Target, the bacterial protein Aec69: MPSVSRLVKGLPVIAGLMLCHLSSAYADEQRYISIRNTDTVWVPGNVCVYQFRLDNGGSGEGFGPLTLSLRLKDKSGNTLAMGNMEVAPFGDSDAPRSQEAFLEHECVENVSAVEIMKATEERNGHQVRLPLSVFDPQYYQPLSVSVAGKKAS

Starting design, a 93-residue helical minibinder: NLFFEFFEENRGRSAPERLLFLVWFGMRTMFRMEKAGEDPRDIRAAVLYFMDFADRFVAENPDLDENSQGKYELFMEDLRRLLRKAERAIAAQ

In silico complex, binder last:
């Protein structure tokens, strides 16, 4: 007859080596979005369309549809306009790893920067606040991108 | 249609600028149609229209730079995904 394998296998080694701090030090994978401005186009009706590329960097899960609240700024940091940019899903198995998105606004002069003020994601039919820490603004041209409340590193 | 009218108003712009307008208008259209819950047959028709239009535009502009070619390829990949989605929805009816 089998000996007492009821002897809980988890006994000594597993329980005694909870390594909780080391496990905690490897933080949960967080989702990631690099974002940069890639182009600007004028369209009829005096509308400026600012193109952005968003890329999940191969991180974790992808993203459902996003809405970003953006602030257009001049070189001195003055707010010139506010707008919303909608982003189609990206980064999961049935979506592209990167996504192009467009901010549409009546053309205003002297736009040199864009600041992300707020982001929401639609998940399972619900709008969920997306923490701004997921965004990693990348320099490209012509517009710089920044995140509200985040210092340039 | 409204897209074509605006596209023709931009005929004096460079091919990269016109391609960006096409991609922007196409993506905007598809996103709005999906969000509105439009009939998947209408979504399929719109997808096929933009795929055909973009393919012809690129064929007519063989000197597009690498950045513009990349925008075209990403657009077509997204349109193919939307086409498959619409066709699945139609088949489920």
């Amino acid at each position: 007859m089998p000996s007492v394998s009821r002897l809980v296998k988890g006994l000594p080694v597993i329980a005694g080596l909870m390594l909780c701090h080391l496990s905690s030090a490897y933080a949960d994978e967080q989702r990631y979005i690099s974002i940069r401005n890639t182009d600007t186009v004028w369209v009829p009706g005096n509308v400026c369309v600012y193109q952005f590329r968003l890329d999940n960097g191969g991180s974790g899960e992808g993203f459902g549809p996003l809405t970003l609240s953006l602030r257009l700024k001049d070189k001195s940091g003055n707010t010139l306009a506010m707008g919303n940019m909608e982003v189609a899903p990206f980064g999961d198995s049935d979506a592209p790893r990167s996504q192009e998105a467009f901010l549409e606004h009546e053309c205003v002069e002297n736009v040199s920067a864009v600041e992300i003020m707020k982001a929401t994601e639609e998940r399972n039919g619900h709008q969920v606040r997306l923490p701004l820490s997921v965004f990693d603004p990348q320099y490209y041209q012509p517009l710089s991108v920044s995140v509200a409340g985040k210092k340039a590193s | 249609n409204l897209f074509f009218e605006f596209f023709e108003e931009n005929r004096g712009r460079s091919a990269p600028e016109r391609l960006l307008f096409l991609v922007w208008f196409g993506m905007r259209t598809m996103f709005r149609m999906e969000k509105a819950g439009e009939d998947p047959r209408d979504i399929r028709a719109a997808v096929l229209y933009f795929m055909d239009f973009a393919d012809r535009f690129v064929a007519e502009n063989p000197d597009l730079d690498e950045n513009s070619q990349g925008k075209y390829e990403l657009f077509m990949e997204d349109l193919r995904r939307l086409l498959r989605k619409a066709e699945r929805a139609i088949a489920a009816q």

The site is mostly a face of β-strands. Target residues V41, W42, V43, V49 and F102 provide hydrophobic surface, with acidic D39, E86, E100 and E104 and basic R53 nearby. Loops contribute P44, A88 and the stretch from D94 to P96. The binder lays helix 2 across the strands, with helices 1 and 4 alongside.

All structures and binding changes here come from computation, not measurement. Mutations are always in the binder, and each mutant is built on and compared with the current lead, initially the starting design.

## Mutant 1: R81Y

R81, on helix 4, only grazes the target loop at D94, A95 and P96. With tyrosine there, predicted affinity increases sharply, and this becomes the current lead. Y81 rests against the same loop, probably because a flat ring suits its alanine and proline better than a flexible, charged chain does. Binder R84 also gains a hydrogen bond to the target's D94 backbone, although helix 1 loses contact with target P44.

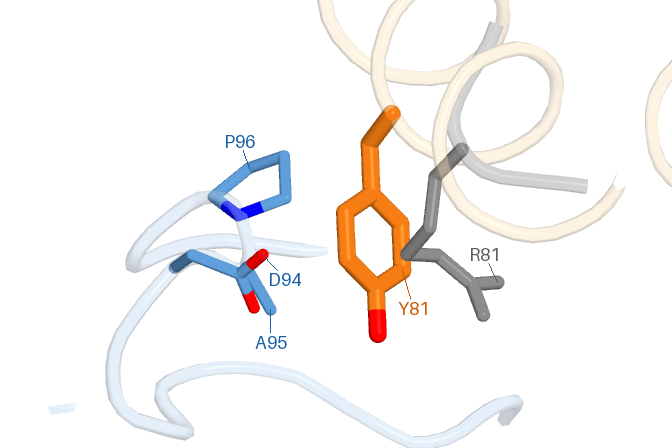
R81Y beside target D94, A95 and P96, with the old side chain in gray, the new one in orange and target residues in blue. Throughout, dashed lines are the polar contacts of just the one model drawn; the text counts only contacts that most of the models share.

## Mutant 2: R84P

R84, on helix 4, hydrogen-bonds to the backbone of target D94. The proline mutant underperforms in silico and is dropped. P84 makes no lasting contact, and binder E77 and Y81 lose part of their hold on the loop. Besides removing the hydrogen bond, proline may distort the helix.

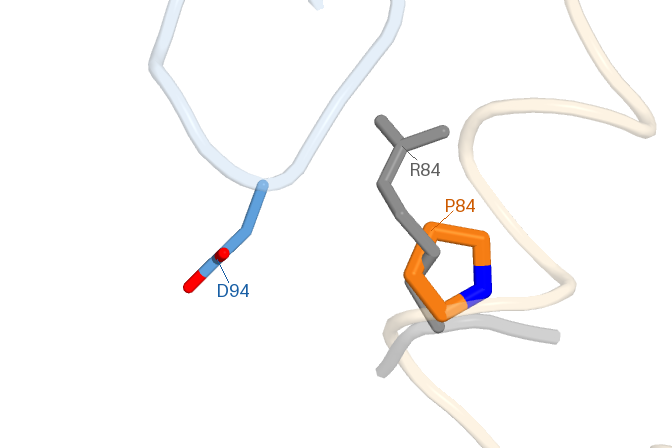
R84P near target D94.

## Mutant 3: F21S and K71I

F21 on helix 2 sits against target V43, while K71 on helix 4 hydrogen-bonds to target T38 and forms a salt bridge with D39. The pair is computed to be strongly unfavorable, so the lead stays. No reliable binding mode emerges. Losing hydrophobic cover or a charge pair could each be responsible.

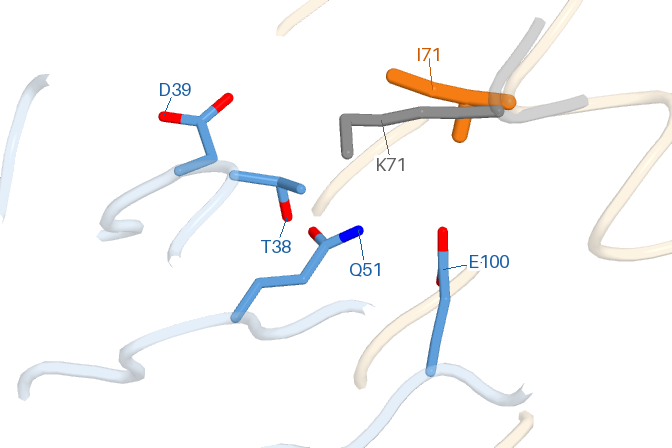
K71I with target T38, D39, Q51 and E100.

## Mutant 4: A46R

A46, on helix 3, has no consistent contact with the target. Predicted affinity is essentially unchanged, and the mutation is not kept. Arginine finds no partner either, which suggests a position outside the interface.

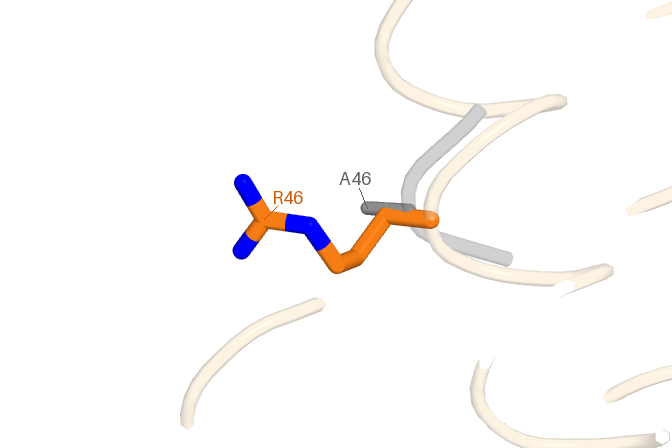
A46R, with no target residue near enough to draw.

## Mutant 5: L20K and K71N

L20 on helix 2 lies against target D39 and V41, and binder K71 engages T38 and D39. These mutations are expected to hurt and are set aside. K20 keeps leucine's neighbors and adds a salt bridge to D39, while N71 only hydrogen-bonds to D39. The relocated salt bridge may not repay the cost of shortening residue 71 or putting charge beside a valine.

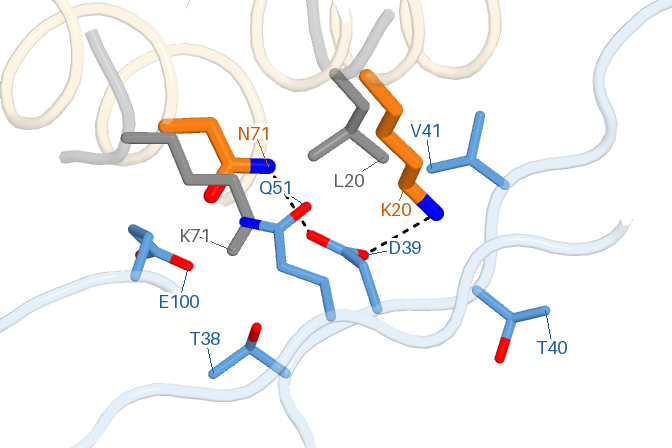
L20K and K71N near target T38, D39, V41 and Q51.

## Mutant 6: W24L and F31L

On helix 2, W24 covers target V43, V49 and F102 and hydrogen-bonds to E104, while F31 touches target E86 and A88. Predicted affinity decreases steeply, leaving the lead in place. The model cannot place this binder with confidence. Leucine is hydrophobic, but may be too small to replace these rings and cannot supply the side-chain hydrogen bond.

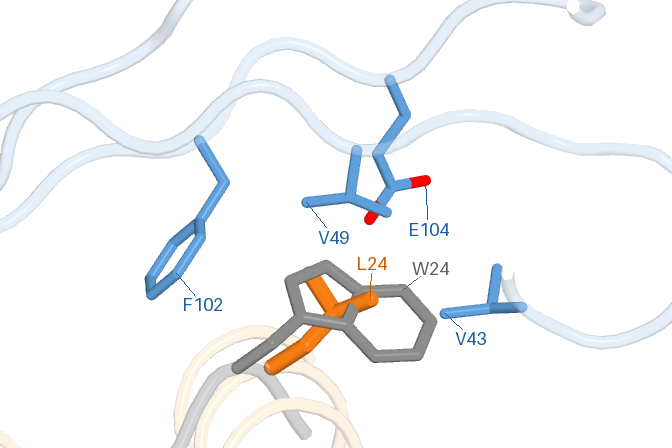
W24L among target V43, V49, F102 and E104.

## Mutant 7: W24I and F31R

The same rings change: W24 over the target's V43/V49/F102 patch, and F31 beside target E86 and A88. This mutant underperforms badly in silico and is discarded. Again the bound arrangement is uncertain. Arginine could in principle pair with E86, but any benefit seems outweighed by losing one or both aromatics.

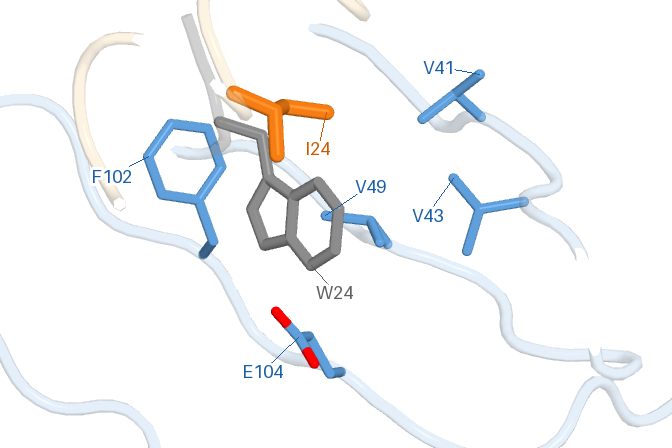
W24I with target V41, V43, V49, F102 and E104.

## Mutant 8: E17H and W24Y

E17, on helix 2, has no stable target partner, while W24 spans the hydrophobic patch and bonds to target E104. The pair is computed to be favorable and joins the current lead. H17 settles against target V41 and W42, Y24 preserves tryptophan's contacts and hydrogen bond, and binder F6 returns to target P44. Histidine's added packing is a plausible cause, though neither mutation is tested alone.

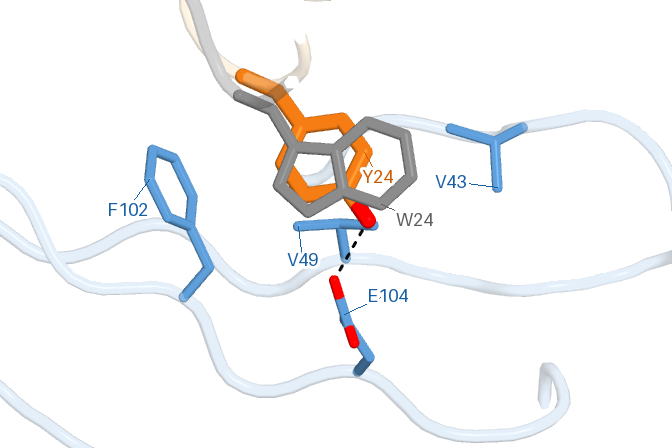
W24Y among target V43, V49, F102 and E104.

## Mutant 9: Y24R and R28V

Y24 covers the hydrophobic patch, and both it and R28, a turn along helix 2, interact with target E104. The change is expected to hurt severely, so the lead stands. There is no dependable complex to inspect. Arginine probably suits the nonpolar patch poorly, and valine cannot form a salt bridge.

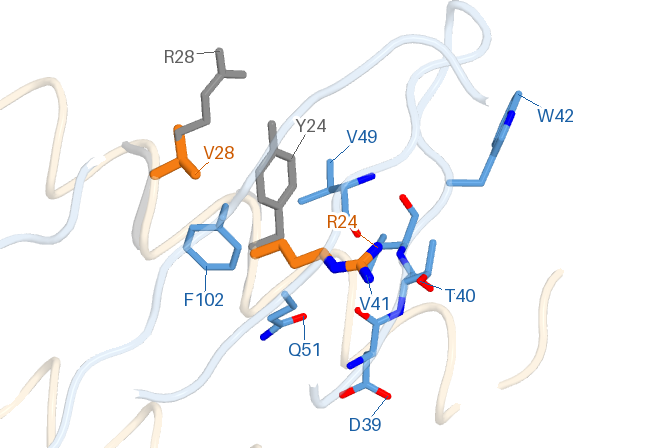
Y24R and R28V laid onto the earlier design's pose, with target residues including V41, W42, V49 and F102.

## Mutant 10: R28H and D78F

R28 pairs with target E104. D78, on helix 4, forms a salt bridge with target R53 but also lies near the like-charged E100. Predicted affinity decreases greatly, and neither mutation is retained. H28 hardly reaches E104, while F78 lies against target A88, P96 and Q99. The new packing apparently cannot make up for the lost charge pairing.

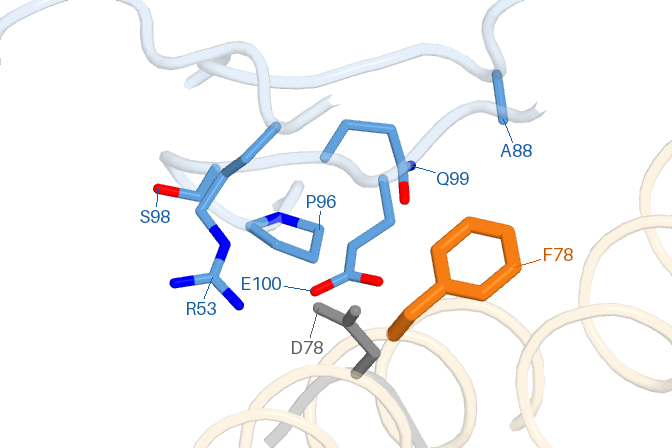
D78F near target R53, A88, P96, Q99 and E100.

## Mutant 11: R28M and F31M

R28 bridges to target E104, and F31 now contacts target A88, Q99 and F102. The mutant performs about like the current lead in silico and does not replace it. M28 leans on target F102, and M31 on E86 and A88, so flexible hydrophobic chains seem adequate here. Since R28's salt bridge can be spared, mutant 10 may have suffered more from D78F, or from histidine specifically.

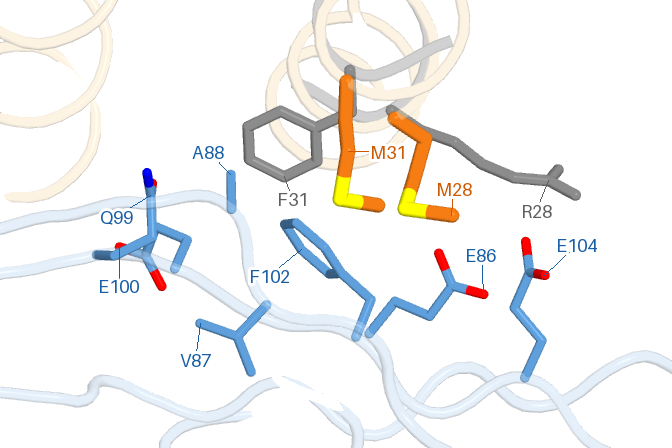
F31M and R28M near target E86, A88, F102 and E104.

## Mutant 12: F31D and L74F

F31 rests on target A88, Q99 and F102, and L74 on helix 4 lies along target R53. This combination is computed to be highly unfavorable and is dropped. F74 still touches R53, but D31 brings a negative charge close to target E86. Repulsion and lost packing at 31 are the likelier causes, though F74 may contribute.

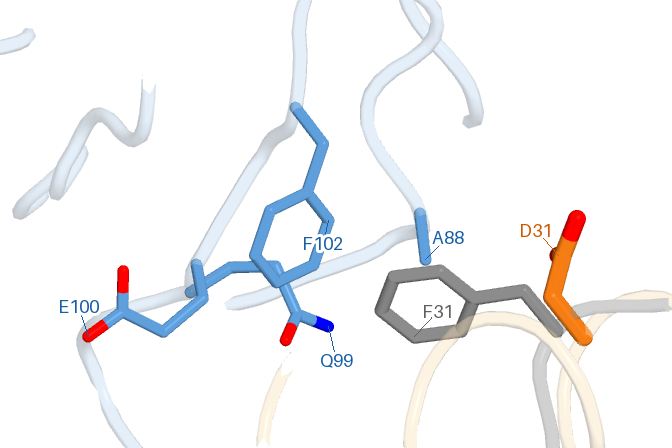
F31D with target A88, Q99, E100 and F102.

## Mutant 13: K71R and L74Q

K71 pairs with target D39, and L74 contacts target R53. The computed effect is roughly neutral, so the lead is unchanged. R71 keeps the salt bridge and Q74 stays against R53, which probably explains the tolerance. Elsewhere, binder R32 gains a salt bridge to target E104 as binder R88 loses one to D94.

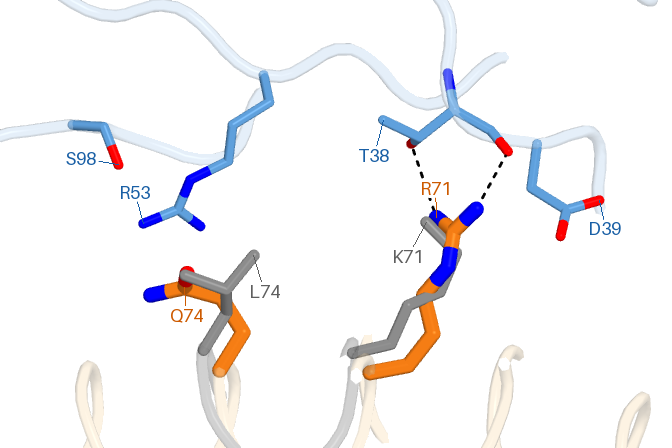
K71R and L74Q with target T38, D39, R53 and S98.

## Mutant 14: N10L and N67H

N10 on helix 1 just brushes target W42 and P44, and N67 on helix 4 has no persistent contact. This mutant outperforms the current lead in silico and takes its place. L10 nestles against W42 and P44, while H67 touches and hydrogen-bonds to target D39. Binder R28 also gains a salt bridge to target E86. Either mutation could help, since each matches the chemistry it faces.

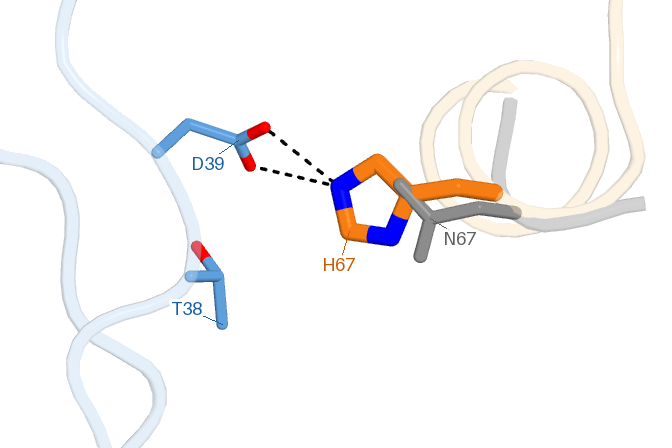
N67H beside target T38 and D39.

## Mutant 15: F6Y and R13K

F6 on helix 1 touches target P44, and R13 in the following loop lies against target W42. The pair is expected to make little difference and is not carried forward. Y6 and K13 keep the same partners, as seems reasonable for conservative replacements.

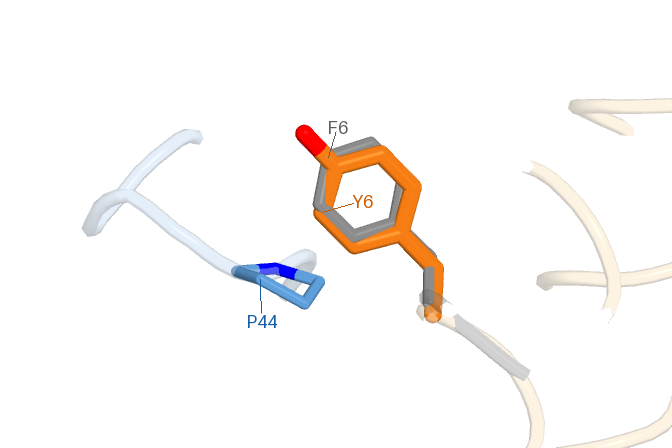
F6Y beside target P44.

## Mutant 16: R13Y and Y24N

R13 contacts target W42, while Y24 covers the hydrophobic patch and bonds to target E104. The result is a much poorer predicted binder, so the lead holds. Y13 has no steady partner, and binder L10 loses W42. N24 keeps target V49 and F102 but gives up V43 and E104, suggesting it is too short to span the site. Both positions may contribute.

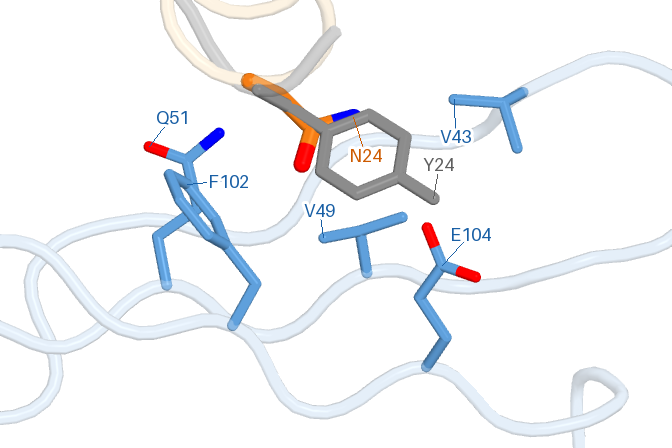
Y24N with target V43, V49, Q51, F102 and E104.

## Mutant 17: H17I and Y24R

H17 sits against target V41 and W42 and hydrogen-bonds to the W42 backbone, while Y24 lies over target V43, V49, F102 and E104. The mutant underperforms by a wide margin in silico and is not kept. I17 retains only V41. R24 touches F102 and forms a salt bridge with E104 but leaves V43 and V49, and helix 1 loses contacts too. A charge pair apparently cannot offset the combined losses.

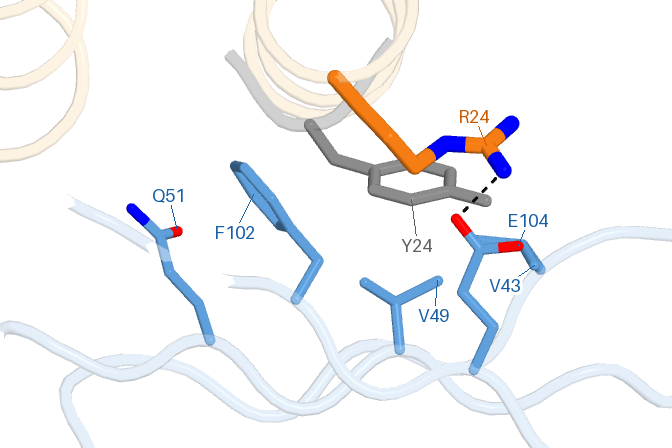
Y24R with target V43, V49, Q51, F102 and E104.

## What the predictions favor

The best design is mutant 14, a far better predicted binder than the start, with a confidently modelled interface. It carries N10L, E17H, W24Y, N67H and R81Y.

Its sequence: NLFFEFFEELRGRSAPHRLLFLVYFGMRTMFRMEKAGEDPRDIRAAVLYFMDFADRFVAENPDLDEHSQGKYELFMEDLRYLLRKAERAIAAQ

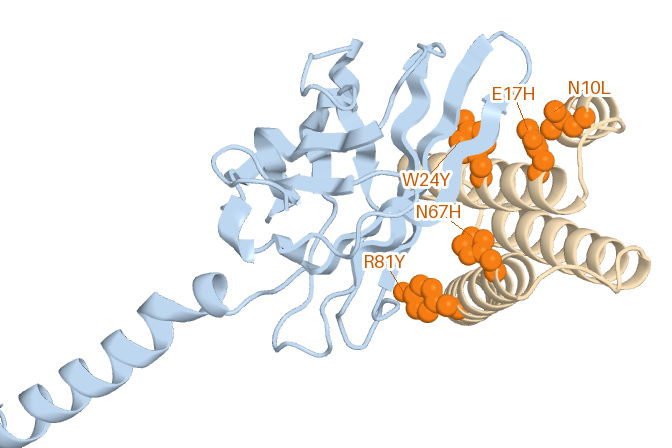
The final complex, with the target in pale blue, the binder in pale orange and side chains that differ from the start as orange spheres.

At the center, the predictions favor an aromatic hydrogen-bond donor at binder position 24, tyrosine or tryptophan, covering target V43, V49 and F102 while reaching E104. Every mutant with another residue there is computed to be far worse, although each carries a second mutation. Binder L20 and F21 continue this hydrophobic face. Positions 28 and 31 accept either arginine with phenylalanine or a pair of methionines.

Around that center, the clearest single predicted gain is tyrosine at 81, against target A95 and P96. Histidine at 17 and leucine at 10, each introduced within a favorable pair, cover the target's V41 to P44 stretch. On the polar side, the favored designs meet target D39 with lysine or arginine at 71, joined in the best by histidine at 67, and meet target R53 with aspartate at 78.

The predictions argue against proline at 84 and, with the caution due to paired mutations, against lysine at 20, serine at 21, nonaromatic residues at 24, an acid at 31 beside target E86, and removing the charges at 71 or 78.